# Editing a minibinder against Bgt-20924-3

The starting design is a 73-residue minibinder that lays four strands and an N-terminal loop against a largely helical face of Bgt-20924-3, from the wheat powdery mildew fungus Blumeria graminis f. sp. tritici.

Target: MSSTQLVDNNIKSAILQLVPEELYHIIEALPTAFQMWNAIAAYYQPNSEVYVNGLIKEFWSLNFESGADVDECATELTKLQSKIASLDPSKRPSDLSKRNCLLDHFETECNGFHNGAVSFMKLNSHVSFFEAVNLIRDSQRNYLKYNQKAVANFANSRKDMTMKICSFCGRNNHTHETCFE

Starting design: MDEIEDYFIRKSERGEVLGLRAGDRVRFIFRTKEGVRVVDAENNPPLLEAYEEAKREEIDFEEFVERVLRLAS

The predicted pose of the binder on its target:
Amino acid sequence: MSSTQLVDNNIKSAILQLVPEELYHIIEALPTAFQMWNAIAAYYQPNSEVYVNGLIKEFWSLNFESGADVDECATELTKLQSKIASLDPSKRPSDLSKRNCLLDHFETECNGFHNGAVSFMKLNSHVSFFEAVNLIRDSQRNYLKYNQKAVANFANSRKDMTMKICSFCGRNNHTHETCFE
Amino acid sequence: MDEIEDYFIRKSERGEVLGLRAGDRVRFIFRTKEGVRVVDAENNPPLLEAYEEAKREEIDFEEFVERVLRLAS
Repeated sequence: MSSTQLVDNNIKSAILQLVPEELYHIIEALPTAFQMWNAIAAYYQPNSEVYVNGLIKEFWSLNFESGADVDECATELTKLQSKIASLDPSKRPSDLSKRNCLLDHFETECNGFHNGAVSFMKLNSHVSFFEAVNLIRDSQRNYLKYNQKAVANFANSRKDMTMKICSFCGRNNHTHETCFE
Repeated sequence: MDEIEDYFIRKSERGEVLGLRAGDRVRFIFRTKEGVRVVDAENNPPLLEAYEEAKREEIDFEEFVERVLRLAS
């Protein structure tokens, strides 16, 4: 066996030891370690189209808990928007879409204080995302003020949410821990 | 096609890594308690240096993984 063939066989064996058995059917018949590497890399680093489409689905399906901190929700949507834009600029969710997603989640607080507020803001494209965040924050504060039981529940939820954010070992909440690259 | 010029395998209690090198290009597969992570970088001198330190076992396994993930981000 040539030294090149021996090196290739050693690498193939190492790959099989490293990956889960679920992946064996994808790679075990491939003729070279390089091909096995490419298949594994494609499995764990999703191609831009599939991965980006998954991020878009996540953006539209984000579910914030009742009483969530509007600034944290805005940050989460902006992180997803930016990540999508960096991978495929043509699929970037618009700032209006981001605004409307946030408005839909806080609809109860906004409409409970100003009837029709969400519909009105959605019809006015010149209301920026930033302005909408401010309006939602004010509406949420007023909603909580008039609902003492909801205030107690929101305070507890915010504490739980903050603790869950420190999901892992990042020095900071820089979200490197949520980069599932 | 000879895309792999050098390699190393390193195993520890904390996990395993396969490192592959071809010129400026370094590739890693990590297996840790948190799962499998894959890194593929080209023309990245700090990652090349990390590759050589890890191959010579001159860097702690966890420190190496953390350094590679930071450099690849």

All structures and binding outcomes here are computed, not measured.

Binder residues I4 and Y7 sit by the target's I11, while L20, R27, I29 and V38 surround the target's W37. Residues belong to the binder unless assigned to the target. Each variant is built on and compared with the baseline, the best design so far.

## 1. M1K/V38L

Problem: M1 grazes the target's F34, and V38, on strand 4, rests on the target's W37, A41 and Y44. What do lysine and leucine do here?

Solution: The pair is predicted to be tolerated, and the baseline stays. K1 makes no lasting contact, while L38 keeps valine's partners and adds the target's I40. This hydrophobic patch seems to accept a slightly longer side chain.

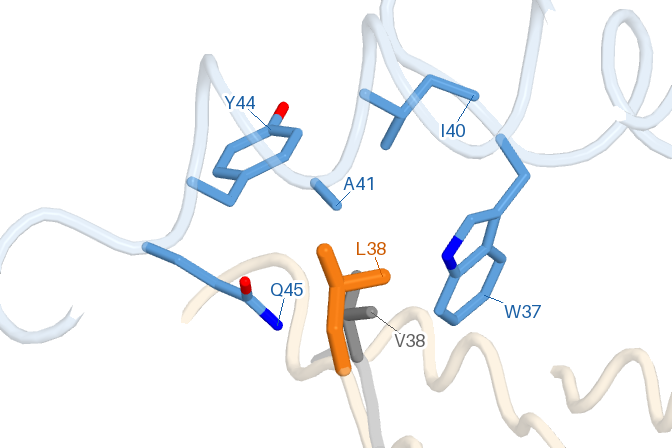
V38L beside the target's W37, I40, A41 and Y44, with the old side chain gray, the new one orange and target residues blue. These views use one predicted model apiece and draw its polar contacts as dashes; the text follows the consensus of the predictions, so the two can differ.

## 2. E3K/R37H

Problem: E3, in the loop, lies against the target's F34, and R37 has no regular partner. Do these changes of charge matter?

Solution: Computed binding is about level, so neither edit is kept. K3 only brushes the target's F34, which D2 and I4 now contact, and H37 remains unengaged. The neighbours may compensate.

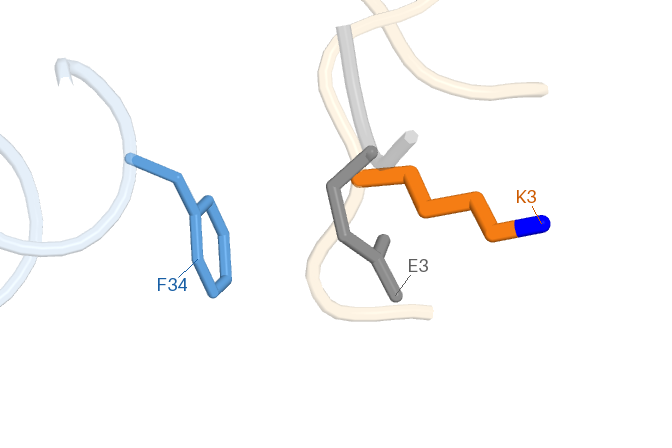
E3K near the target's F34.

## 3. M1R/F28H

Problem: M1 only skims the target's F34, as F28 does the target's W37. How does the design take more polar replacements?

Solution: Predicted affinity falls, and the baseline stands. The variant cannot be placed reliably, and such faint original contacts do not explain the loss.

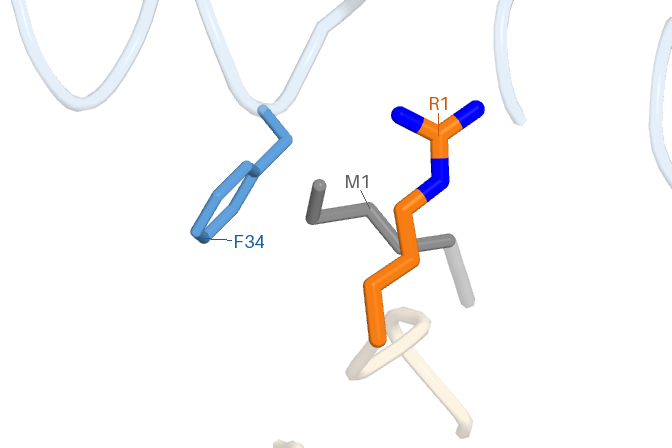
M1R by the target's F34, overlaid on the baseline's pose.

## 4. E16I/L20I

Problem: On strand 2, E16 touches the target's L18, and L20 meets the target's I11 and W37. What if both become isoleucine?

Solution: The modelled interface is about as good as before, leaving the baseline in place. I16 keeps glutamate's contact, but I20 hardly reaches either partner. Close packing at 20 may be dispensable, or I16 may offset its loss.

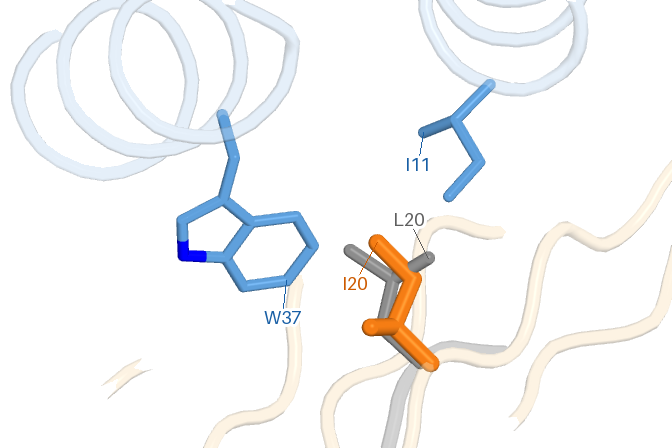
L20I with the target's I11 and W37.

## 5. D2M/Y7I

Problem: D2 has no stable contact. Y7, on strand 1, leans on the target's V7 and I11 and hydrogen-bonds to the target's N10. How do two aliphatic side chains fare?

Solution: The variant is predicted to bind more weakly and is dropped. Its position on the target is uncertain. Isoleucine lacks tyrosine's ring and hydroxyl, a plausible cost, though D2M may contribute.

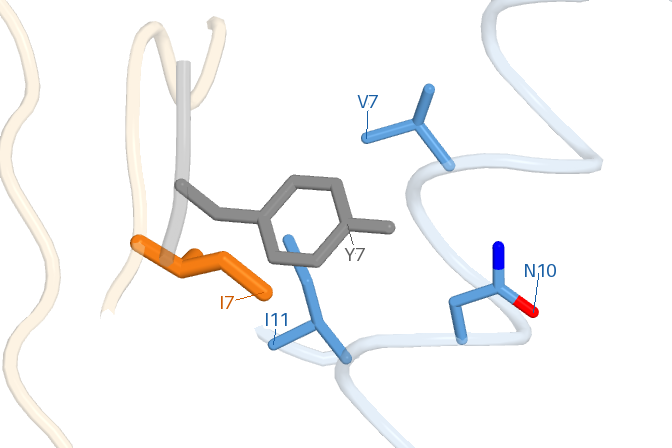
Y7I among the target's V7, N10 and I11.

## 6. I4L/V36I

Problem: I4, in the loop, contacts the target's I11 and A33, and V36, on strand 4, the target's Y44. What comes of two conservative swaps?

Solution: Computed binding goes up, and this becomes the baseline. L4 additionally reaches the target's F34, and I36 the target's P20. Both probably cover more nonpolar surface, but their contributions cannot be separated.

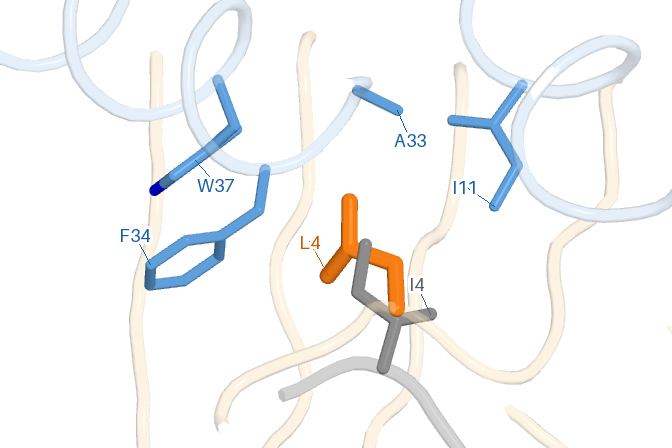
I4L beside the target's I11, A33, F34 and W37.

## 7. L20A/I36T

Problem: L20 spans the target's I11 and W37, while I36 sits against the target's P20 and Y44. What happens with smaller residues?

Solution: Predicted affinity falls sharply, and both edits are discarded. No dependable binding arrangement emerges. Alanine removes most of a hydrophobic side chain and threonine brings a hydroxyl to a largely nonpolar site, so either could be responsible.

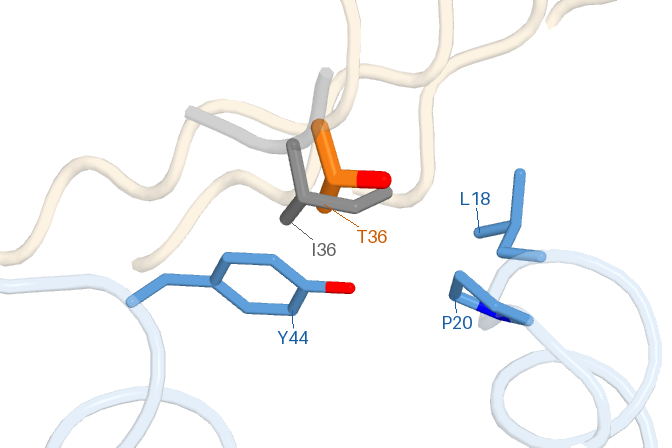
I36T near the target's L18, P20 and Y44.

## 8. E5D/R27K

Problem: E5 brushes the target's V7, and R27, on strand 3, lies on the target's W37. Is keeping each charge enough?

Solution: The modelled interface deteriorates, so the baseline holds. D5 loses its faint contact, yet K27 touches both F34 and W37 of the target, and the contacts offer no clear explanation. Arginine's flat guanidinium may suit an aromatic surface better than lysine's amine.

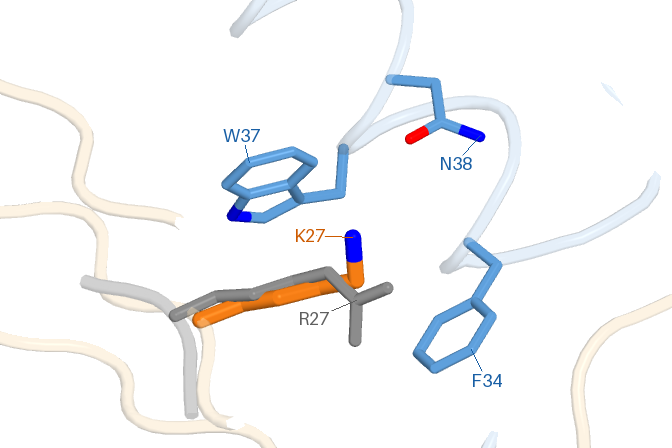
R27K with the target's F34, W37 and N38.

## 9. D2L/I36S

Problem: In this baseline D2 contacts the target's F34, and I36 the target's P20 and Y44. What do leucine at 2 and serine at 36 bring?

Solution: The pair is predicted to be severely damaging and is not kept. The complex is too uncertain to show contacts. As with threonine, a small polar residue at 36 accompanies a large loss, suggesting a need for hydrophobic bulk, though neither is tested alone.

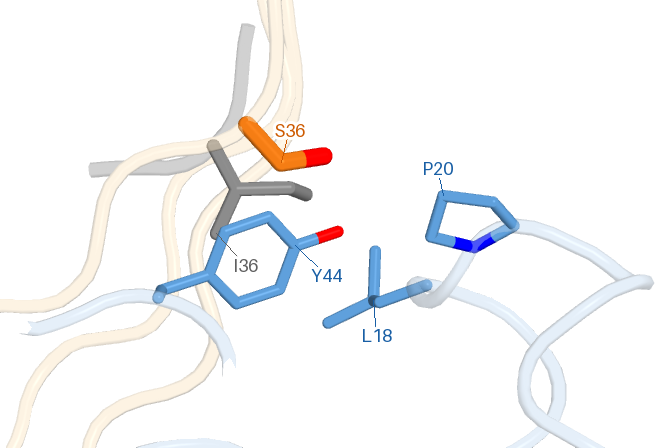
I36S near the target's L18, P20 and Y44.

## 10. Y7F/I36V

Problem: Y7 now rests on the target's N10 and I11, and I36 on the target's P20 and Y44. Do one hydroxyl and one methyl group matter?

Solution: Computed binding goes down, and the baseline remains. F7 touches the target's V7 and I11 but leaves the polar N10, while V36 keeps both partners. The missing hydroxyl, thinner packing at 36, or both could account for this.

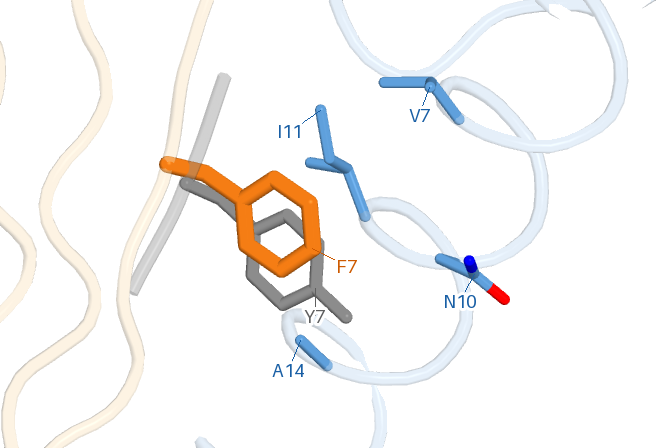
Y7F among the target's V7, N10, I11 and A14.

## 11. E16T/A22M/R27Y

Problem: E16 skims the target's Q17 and L18, A22 has no consistent contact, and R27 meets the target's W37. How does this triple edit fare?

Solution: It is predicted to bind more tightly and becomes the baseline. T16 settles on the target's L18, M22 reaches the target's F34, and Y27 covers the target's F34 and W37. A ring and a flexible hydrophobic chain likely suit that aromatic pair, though the three edits share the credit.

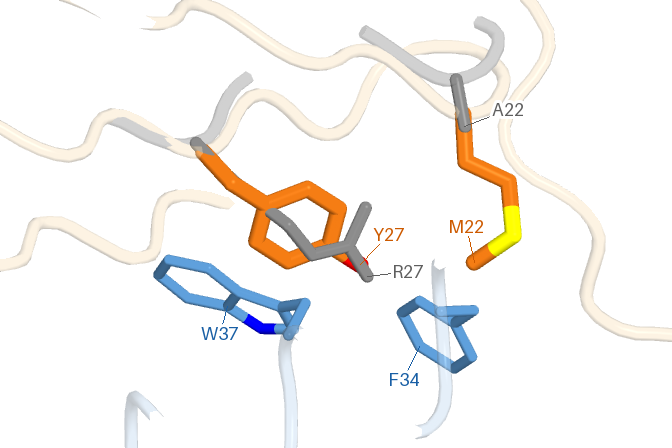
R27Y and A22M with the target's F34 and W37.

## 12. L18Y/Y27E/I36V

Problem: The binder's L18, on strand 2, nestles against the target's A14, I15 and L18. Y27 lies on the target's F34 and W37, and I36 on the target's V19, P20 and Y44. What if all three change?

Solution: The modelled interface deteriorates badly, and the variant is set aside. It has no trustworthy placement. Tyrosine may crowd the site at 18, glutamate puts a negative charge against aromatic rings, and valine trims the packing at 36.

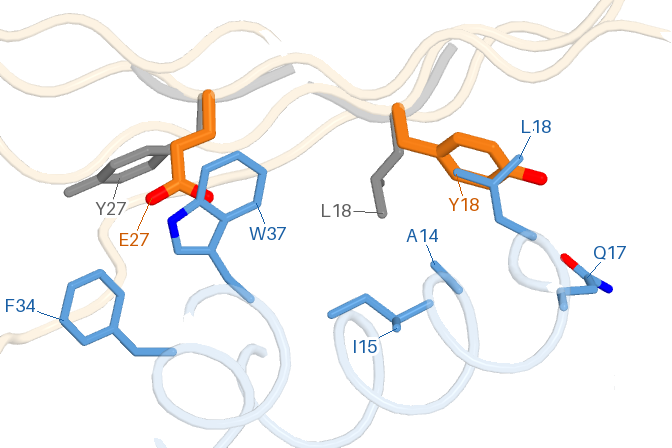
L18Y and Y27E, overlaid on the baseline's pose, by the target's A14, I15, L18, F34 and W37.

## 13. E3L/F28Y

Problem: E3 now just grazes the target's T4, and F28 the target's W37. What do leucine and tyrosine change?

Solution: Predicted affinity rises, giving a new baseline. L3 fits against the target's T4, D8 and T32, while Y28 stays marginal. Added packing and the removal of a negative charge near the target's D8 may help, although F28Y could also contribute.

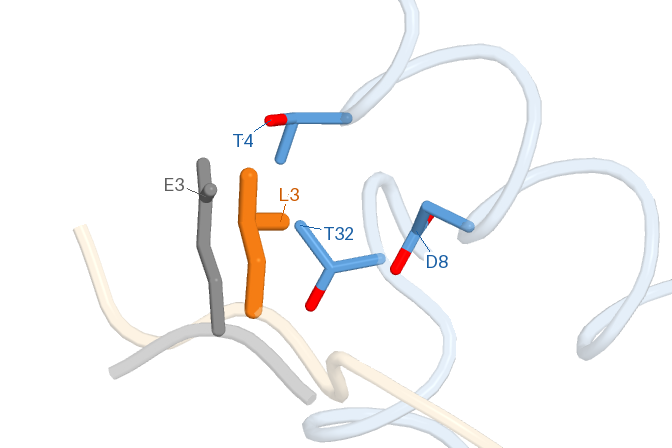
E3L beside the target's T4, D8 and T32.

## 14. Y7V/I36V/V39F

Problem: Y7 contacts the target's N10, I11 and A14, I36 meets the target's P20 and Y44, and V39 hardly touches the target's W37. What follows from shrinking two and enlarging the third?

Solution: Computed binding drops steeply, so the baseline is retained. The binder's V7 holds only the target's I11, V36 keeps its partners, and F39 gains nothing. Lost coverage at 7 is a likely factor, but is not isolated.

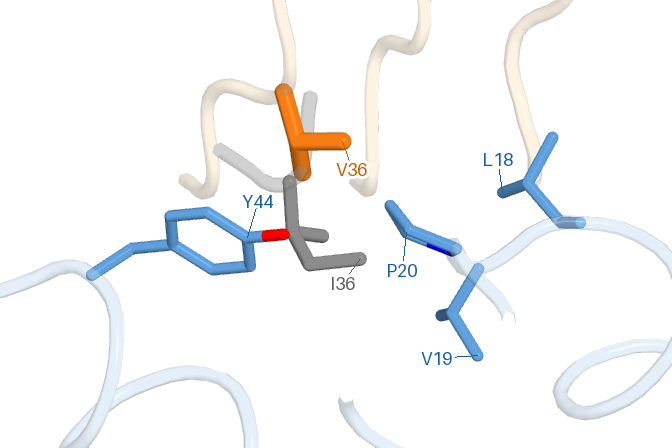
I36V near the target's L18, V19, P20 and Y44.

## 15. D2F/V38R/D40M

Problem: D2 touches the target's F34, V38 sits on the target's W37, A41 and Y44, and D40 brushes the target's W37. What is the effect of three larger side chains?

Solution: The variant is predicted to bind far more weakly and is not adopted. F2 and M40 find no new partners, R38 loses the target's Y44, and Y7, L20 and M22 each shed a contact. Charged arginine probably fits poorly in a patch that accepts valine and leucine.

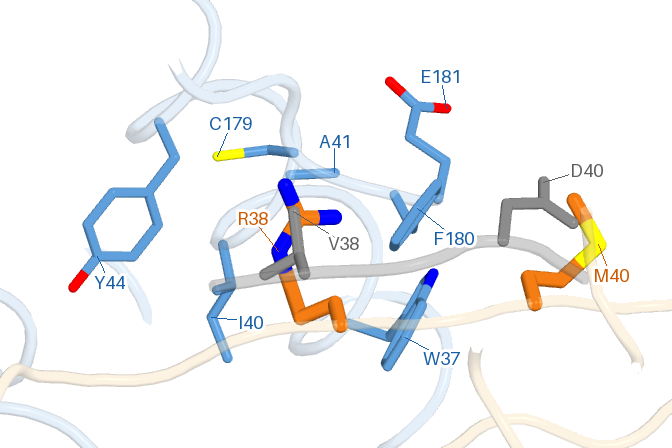
V38R and D40M by the target's W37, I40, A41 and Y44.

## The resulting design

The best design is variant 13, carrying E3L/I4L/E16T/A22M/R27Y/F28Y/V36I. It is predicted to bind far more tightly than the start, with a confidently modelled interface.

Final design: MDLLEDYFIRKSERGTVLGLRMGDRVYYIFRTKEGIRVVDAENNPPLLEAYEEAKREEIDFEEFVERVLRLAS

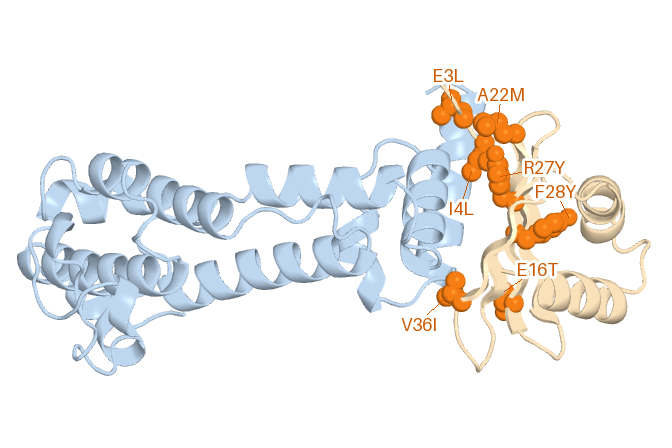
The final complex, with the target pale blue, the binder pale orange and the changed side chains as orange spheres.

## What this target wants

The predictions favor broad hydrophobic coverage of the target's F34 and W37, supplied by L4, L20, M22, Y27, I29 and V38. On strand 4, they favor isoleucine at 36 against the target's P20 and Y44, and valine or leucine at 38.

Elsewhere they favor leucine at 3 by the target's T4, D8 and T32, and tyrosine at 7 across the target's N10, I11 and A14. The binder's T16, L18 and I29 gather around the target's L18, whose backbone hydrogen-bonds to R31, though I29 and R31 are never varied.

The predictions disfavor replacing Y7, small or polar residues at 36, alanine at 20, tyrosine at 18, glutamate or lysine at 27, and arginine at 38. Hydrophobic replacements for D2 also appear only in variants with weaker computed binding. Because every variant combines edits, each single-position preference remains an inference.